# Reading a minibinder's interface with an NlpC/P60 domain

The target is an NlpC/P60 domain-containing protein, and the sequence here may cover just one domain of it. The site spans a helical surface, several strands and the loops around them. A 94-residue minibinder faces it with its third, fourth and fifth helices.

Target sequence: MKWINKYLSCRYEDGARGPEMFDCWGLVREARHLHMGKRLLPSWGHVRNTDPREFTRAYRAEAVHMEVCQPEHGAIAAVMRGHICVHVALVVQAGGRLKILEINPSRGARCLPLSQWKRDHNTVIYYRDRE

Starting binder: SIEEEALAVMDAVSEEALKQADKRKASPRSQRTLKSVLKRLRKDPEFLKQAAIVQQNNGPQAVAAFYIEVIEFEAEHDGNDDAANLIFDAFFNQ

Structure prediction before any mutation:
Amino acid sequence: MKWINKYLSCRYEDGARGPEMFDCWGLVREARHLHMGKRLLPSWGHVRNTDPREFTRAYRAEAVHMEVCQPEHGAIAAVMRGHICVHVALVVQAGGRLKILEINPSRGARCLPLSQWKRDHNTVIYYRDRE
Amino acid sequence: SIEEEALAVMDAVSEEALKQADKRKASPRSQRTLKSVLKRLRKDPEFLKQAAIVQQNNGPQAVAAFYIEVIEFEAEHDGNDDAANLIFDAFFNQ
Repeated sequence: MKWINKYLSCRYEDGARGPEMFDCWGLVREARHLHMGKRLLPSWGHVRNTDPREFTRAYRAEAVHMEVCQPEHGAIAAVMRGHICVHVALVVQAGGRLKILEINPSRGARCLPLSQWKRDHNTVIYYRDRE
Repeated sequence: SIEEEALAVMDAVSEEALKQADKRKASPRSQRTLKSVLKRLRKDPEFLKQAAIVQQNNGPQAVAAFYIEVIEFEAEHDGNDDAANLIFDAFFNQ
């Protein structure tokens, strides 16, 4: 839980992979690896959120190595608008409840209850690594 | 059941994908690729479980979008960019 505070002070920058600036993929990639013991996702640092088709293709290329699940600690939450992936976030369990750790350009880094976060997103697909 | 509901959505999408391939005069190779992908996914119990999760959490329109994305990706993975582009054009550029 203390590790989440590190990310709350980080700033958004498209394509960034740390240590002080991340985009949404970059934060998920680092946090799940360093603090949850999950495999290190490909960097995709050349892919820009401002190119939705390219971002969606990168997302799809990774999703084939994962499986769709219900929300759980360590899952990646993919925010979809139709067939386009517009954002990714990380599911964490803290204080006996599921929360979303994310970073975005308008609100920066946040960690908020999943139920509150889901109100703002019509379609969310959760992924975990295949066993 | 949720799985039966997701299957119904998948079957409707599959029917539309085949209609679009015919309408757009897809090559025989691309039609074979598409049919192979659709058959493979329909028989895959792990994929059906994933579709059911999407249905339960987000409803039938999300299942349709999810299934279309997977069809496009599987066609590309099978090495048929023409079939993948056909699916993209039919569903995303309508």

Nothing here has been measured in a lab: every structure and every effect on binding is a computed prediction. Each mutant is made from the running best, initially the starting binder, and compared with it.

## 1. F92E

Phe92, on the binder's helix 5, rests against the target's His83. Does F92E improve affinity?

No, predicted affinity drops. The mutant has no reliably modelled position on the target, so its new contacts are unknown. A charged carboxylate is probably a poor stand-in for a nonpolar ring here.

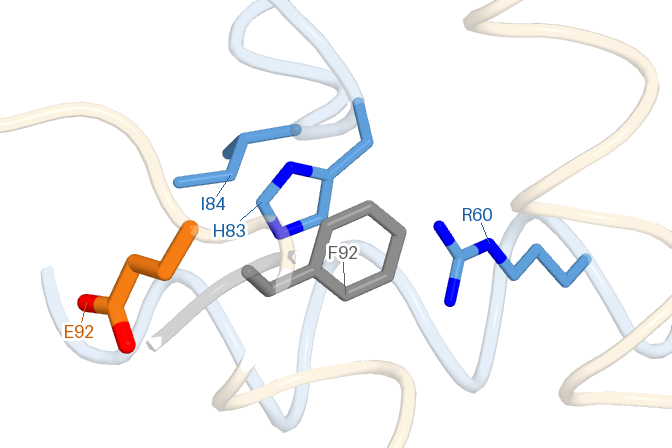
F92E near the target's Arg60, His83 and Ile84, with the old side chain in gray, the new one in orange and target residues in blue. Throughout, dashed lines are the polar contacts of just the one model drawn; only those that persist from model to model count as bonds in the text.

## 2. F66W

On helix 4, the binder's Phe66 lies against the target's Val68 and Ile125. Is the F66W version a better binder than the running best?

No, it's predicted to be a poorer one, and its placement is uncertain. Tryptophan is also aromatic, but its double ring may be too bulky for this hydrophobic patch.

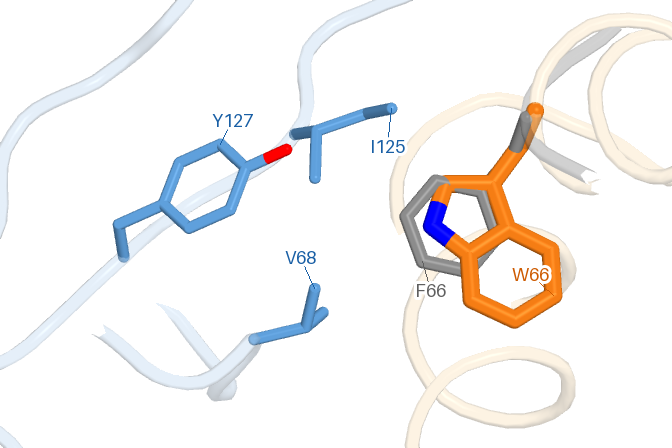
F66W laid onto the earlier design's pose, with the target's Val68, Ile125 and Tyr127.

## 3. N58S

Asn58, in the binder's loop between helices 3 and 4, touches the target's Thr123 and hydrogen-bonds to the backbone of Val124. Should N58S be carried forward?

Yes; it seems to boost predicted binding, and this mutant becomes the running best. Serine keeps the backbone bond and gives up Thr123. Nearby, binder Val54 picks up target Val68, and binder Asn57 gains packing against target Gln70 and a bond to the Cys69 backbone. Binder Gln50 and Phe92 lose their holds on target Val68 and His83, respectively. The smaller side chain may let the end of helix 3 settle more closely.

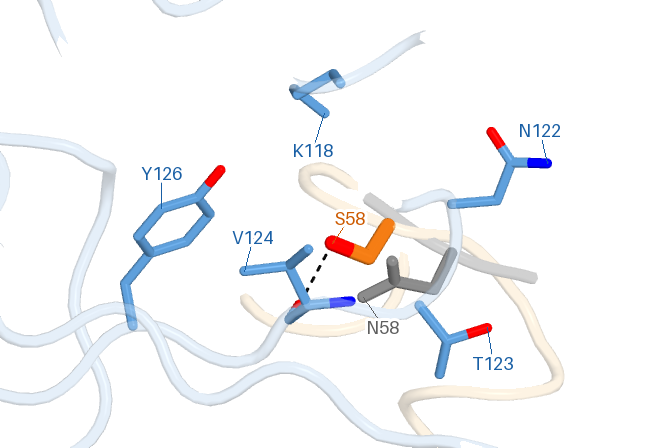
N58S beside the target's Thr123, Val124 and Tyr126.

## 4. A62K

The binder's Ala62, on helix 4, only grazes the target strand carrying Thr123, Val124 and Ile125. Does A62K show enhanced affinity over the running best?

No, computed affinity is greatly diminished, and no dependable complex emerges. Light contact need not mean spare room: a long, charged lysine probably cannot fit against this strand.

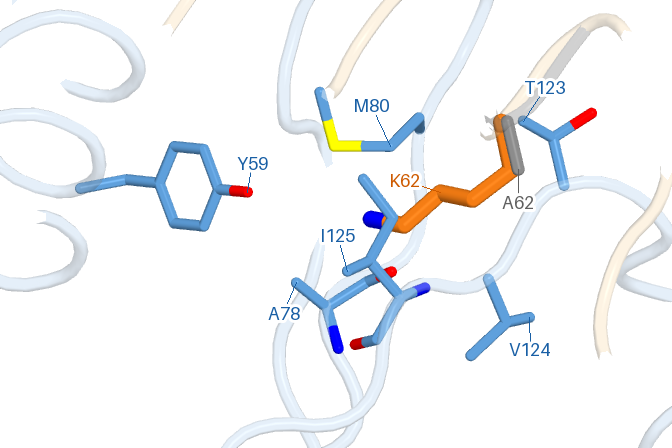
A62K overlaid on the earlier design's pose, among the target's Tyr59, Met80, Thr123, Val124 and Ile125.

## 5. F92Y

In the running best, binder Phe92 sits against the target's Pro52, Arg53 and Ile84. What's the binding verdict on F92Y?

Unfavorable: weaker binding is predicted. Tyrosine keeps Arg53 and Ile84 and trades Pro52 for His83. That exchange doesn't clearly explain the loss, though the added hydroxyl may be awkward to accommodate.

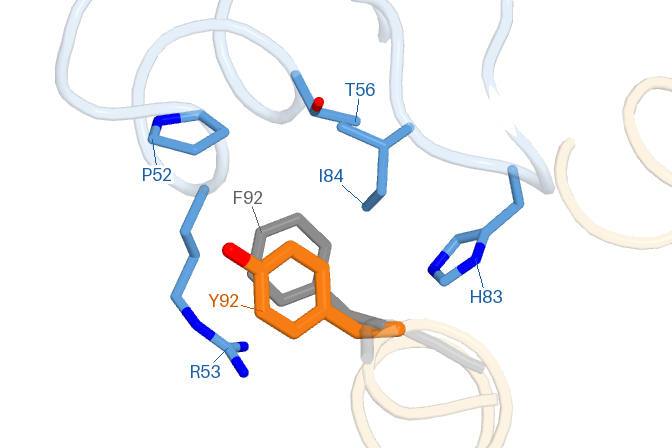
F92Y with the target's Pro52, Arg53, His83 and Ile84.

## 6. E72D

Glu72, on the binder's helix 4, forms a salt bridge with the target's Arg60. Is E72D likely to harm binding?

Yes, it is predicted to be very harmful, leaving the binding geometry unresolved. Keeping the negative charge is evidently not enough. Aspartate holds that charge closer to the backbone and is less comfortable in a helix, and either could matter.

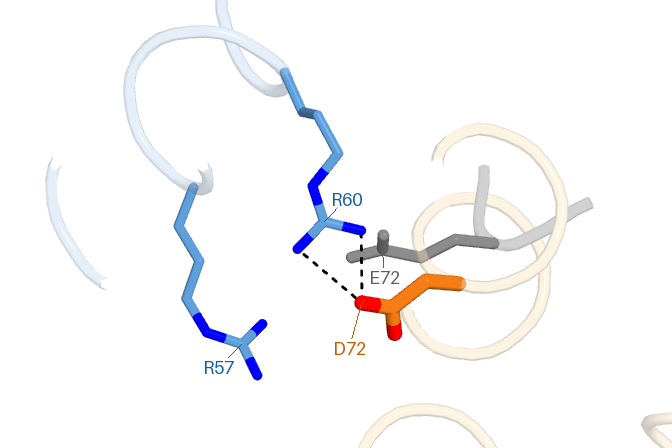
E72D alongside the target's Arg57 and Arg60.

## 7. F92A

Alanine at binder position 92 removes the ring that meets the target's Pro52, Arg53 and Ile84. Does F92A improve affinity?

No, predicted affinity drops sharply, and the binder cannot be placed with any certainty. A methyl group presumably covers too little of the surface that phenylalanine reaches.

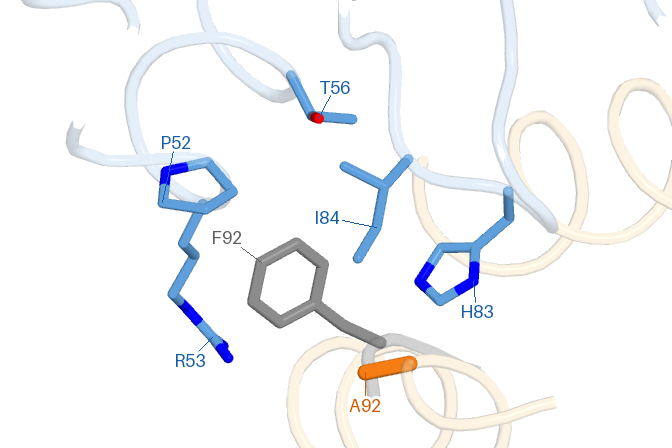
F92A facing the target's Pro52, Arg53, His83 and Ile84.

## 8. F88Q

Phe88, a turn earlier on the binder's helix 5, lies along the target's Arg53, Thr56, Arg57 and Arg60. Is the F88Q version a better binder than the running best?

No, it's expected to be far poorer, with no trustworthy bound structure. Arginines have hydrocarbon stems and flat tips that pack well against rings, and a flexible, polar glutamine probably cannot offer the same surface.

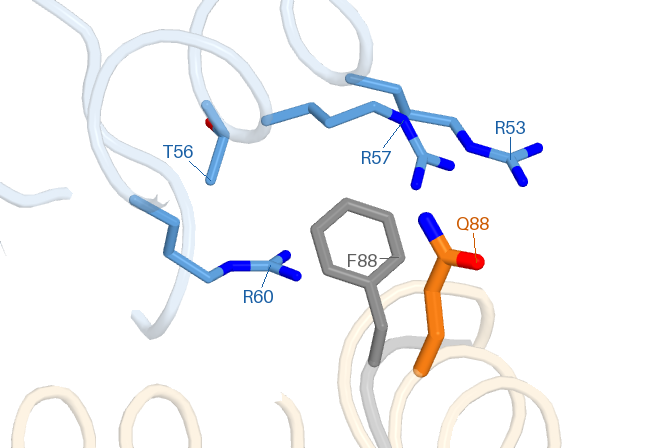
F88Q against the target's Arg53, Thr56, Arg57 and Arg60.

## 9. N57D

Asn57 ends the binder's helix 3. It hydrogen-bonds to the target's Gln70 and Cys69 backbone, touches Gln70 and Tyr126, and bonds through its own backbone to target Lys118. Should N57D be carried forward?

No; it seems to undermine predicted binding badly, and the new contacts cannot be read reliably. Aspartate is nearly the same shape as asparagine, so the likely problem is a negative charge pressed against the target's backbone and partly hidden from water.

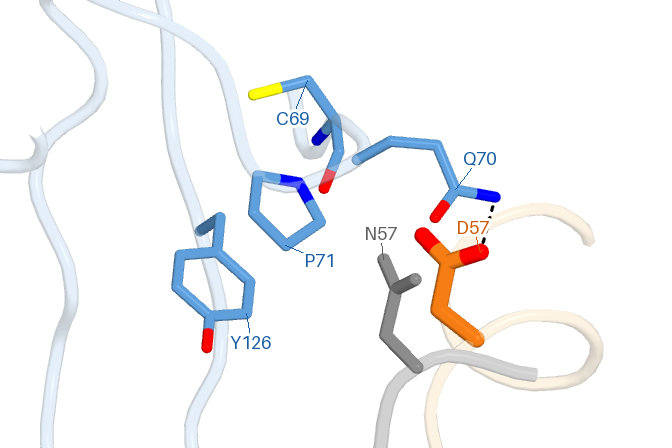
N57D near the target's Cys69, Gln70, Pro71 and Tyr126.

## 10. Q50L

The binder's Gln50, on helix 3, now just brushes the target's Val68. Does Q50L show enhanced affinity over the running best?

No, modelled affinity is much diminished, and no convincing arrangement of the pair appears. Leucine beside valine looks chemically reasonable, and the contacts don't explain so large a loss.

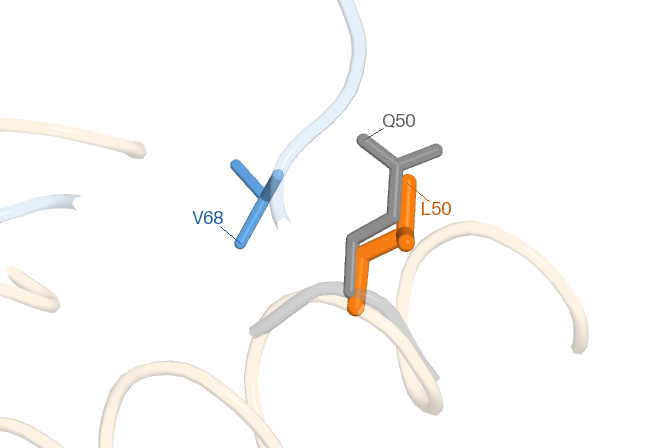
Q50L superimposed on the earlier design's pose, next to the target's Val68.

## 11. N57A

Binder Asn57 uses its side chain to bond with the target's Gln70 and Cys69 backbone, and also leans on Tyr126. What's the binding verdict on N57A?

Favorable: much stronger binding is predicted, and N57A joins N58S in the running best. Alanine loses the asparagine's hydrogen bonds but still nestles against Gln70 and Tyr126. Target Gln70 now bonds to the backbone of binder Ile53 and no longer to binder Gln56. Binder Gln50 regains target Val68, while binder Val54 and Phe92 let go of target Ile125 and Pro52, respectively.

A small, uncharged, helix-friendly residue may suit this spot better than a polar one, which would also fit the aspartate result.

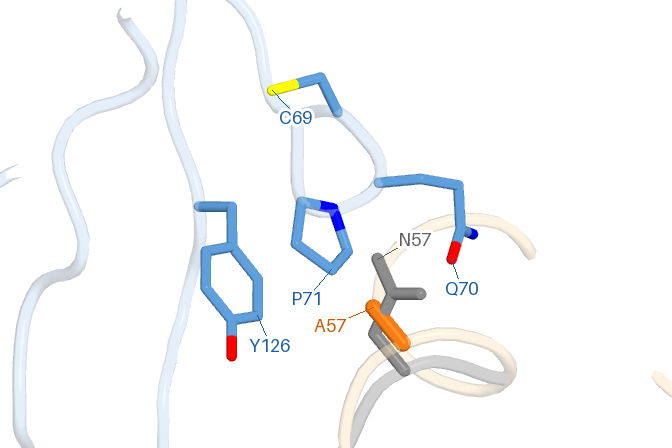
N57A with the target's Cys69, Gln70, Pro71 and Tyr126.

## 12. E72I

The binder's Glu72 now forms salt bridges with the target's Arg57 and Arg60, and lies against the latter. Is E72I likely to harm binding?

No, it is predicted to be beneficial, and it enters the running best. Isoleucine makes only glancing contact with target Arg60 and His83, so new packing hardly explains the gain. Perhaps the salt bridges do not repay the cost of drawing a carboxylate out of water. It also suggests that aspartate's trouble goes beyond any lost bridge.

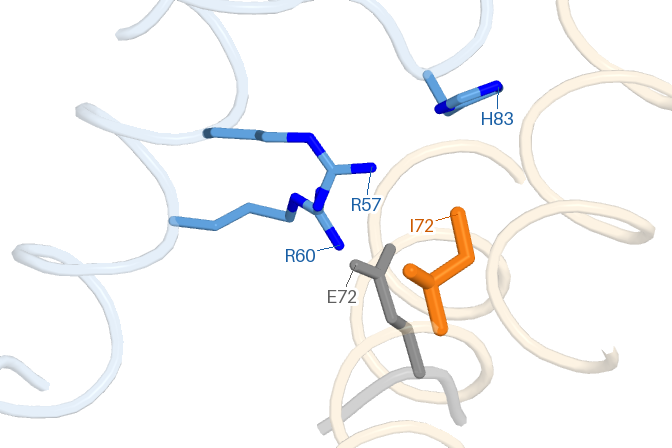
E72I beside the target's Arg57, Arg60 and His83.

## 13. E69N

Glu69, on the binder's helix 4, touches the target's Tyr59 and Arg60 without forming a salt bridge. Does E69N improve affinity?

Yes, predicted affinity improves greatly, making this the running best. Asparagine keeps that packing and adds hydrogen bonds to Arg60 and the target's His83 backbone. Elsewhere, binder Phe92 regains His83, and binder Gln61 loses a bond to target Thr123. The likely benefit is replacing an unpaired charge with a neutral amide that has partners within reach.

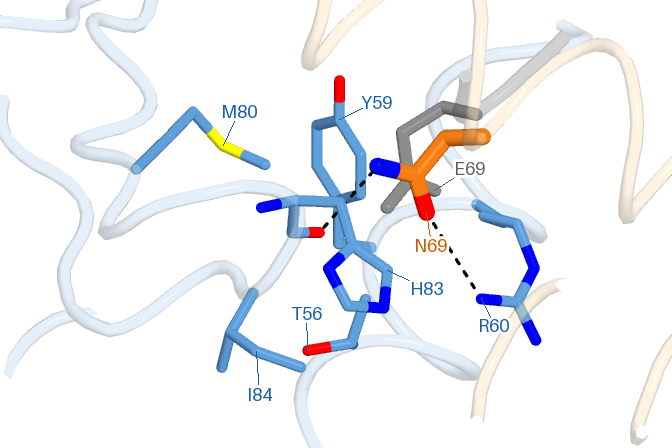
E69N among the target's Tyr59, Arg60, Met80 and His83.

## 14. V54M

On helix 3, the binder's Val54 fits against the target's Val68 and Ile125. Is the V54M version a better binder than the running best?

No, it's predicted to be a far poorer one. Methionine touches the same residues, but binder Ala57 loses contact with target Tyr126. The longer side chain may wedge the end of the helix away.

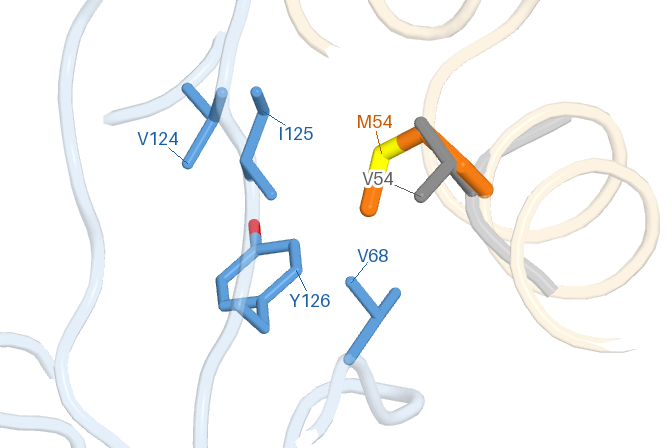
V54M with the target's Val68, Ile125 and Tyr126.

## 15. F73R

Phe73, on the binder's helix 4, contacts the target's Val64. Should F73R be carried forward?

It's optional; predicted binding seems unaffected, and the running best keeps phenylalanine. Arginine also reaches Val64, perhaps using its hydrocarbon stem while its charge stays in water.

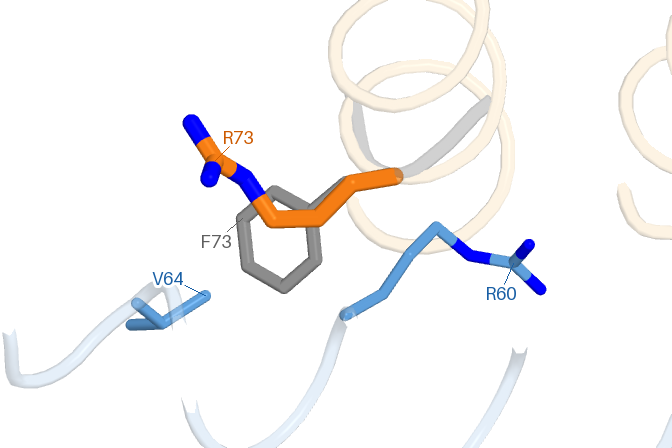
F73R near the target's Arg60 and Val64.

## 16. F92L

Binder Phe92 now rests on the target's His83 and Ile84. Does F92L show enhanced affinity over the running best?

No, computed affinity is comparable, so Phe92 stays. Leucine meets the same residues, suggesting that a sizeable nonpolar side chain can serve here without being aromatic.

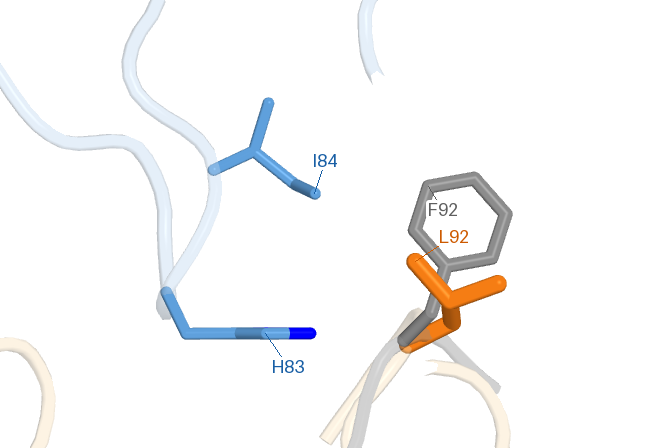
F92L against the target's His83 and Ile84.

## 17. F92W

Tryptophan enlarges the binder ring that meets the target's His83 and Ile84. What's the binding verdict on F92W?

Indifferent: no real change is predicted, and the running best stands. Tryptophan keeps those contacts and reaches target Pro52, while binder Gln61 recovers its bond to target Thr123. Once this patch is covered, more surface apparently adds little.

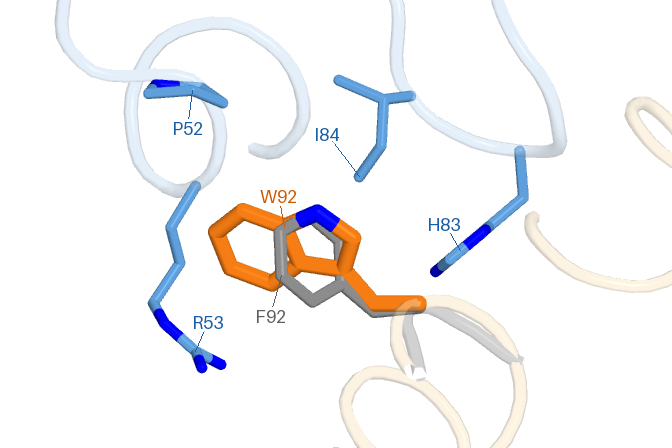
F92W with the target's Pro52, Arg53, His83 and Ile84.

## The overall best design

The top-ranked design carries N57A/N58S/E69N/E72I. It is predicted to bind far better than the starting binder, and its interface is modelled with confidence.

Final binder: SIEEEALAVMDAVSEEALKQADKRKASPRSQRTLKSVLKRLRKDPEFLKQAAIVQQASGPQAVAAFYINVIIFEAEHDGNDDAANLIFDAFFNQ

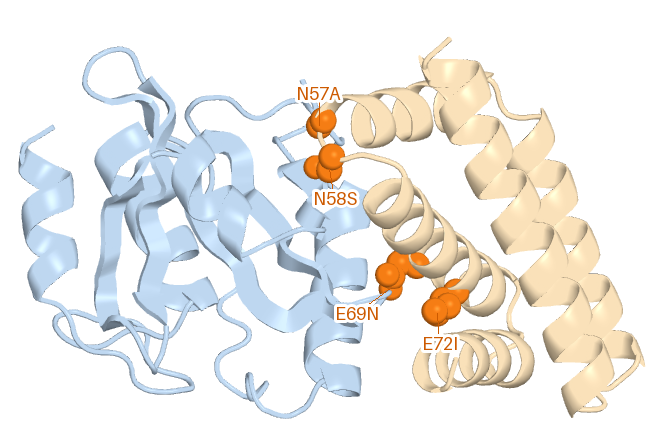
The whole final complex, with the target in pale blue, the binder in pale orange and side chains that differ from the start as orange spheres.

## What this target wants from a binder

The predictions favor a closely fitted hydrophobic center, with binder Ile53, Val54 and Phe66 covering the target's Val68 and Ile125 patch. Beside it, they favor small binder residues: alanine at 57 against target Gln70 and Tyr126, serine at 58 bonding to the target's Val124 backbone, and alanine at 62.

Around the target's Arg60, neutral side chains come out ahead of glutamate at binder positions 69 and 72: a hydrogen-bonding asparagine and a nonpolar isoleucine, respectively. Acids still have a place, since binder Glu76 and Asp89 pair with target Arg60 and Arg53 in the final model, though neither is varied here.

On helix 5, the predictions favor phenylalanine at 88 and a sizeable nonpolar residue at 92, together covering the target's Arg53, His83 and Ile84. Phenylalanine, leucine and tryptophan are on par at 92 in the final background, and binder position 73 accepts arginine as well as phenylalanine.

The binder changes predicted to hurt are extra bulk at 54, 62 or 66, aspartate at 57 or 72, leucine at 50, glutamine at 88, and alanine, glutamate or tyrosine at 92. In these models, a side chain's fit to its surroundings is a better guide than its resemblance to the one it replaces.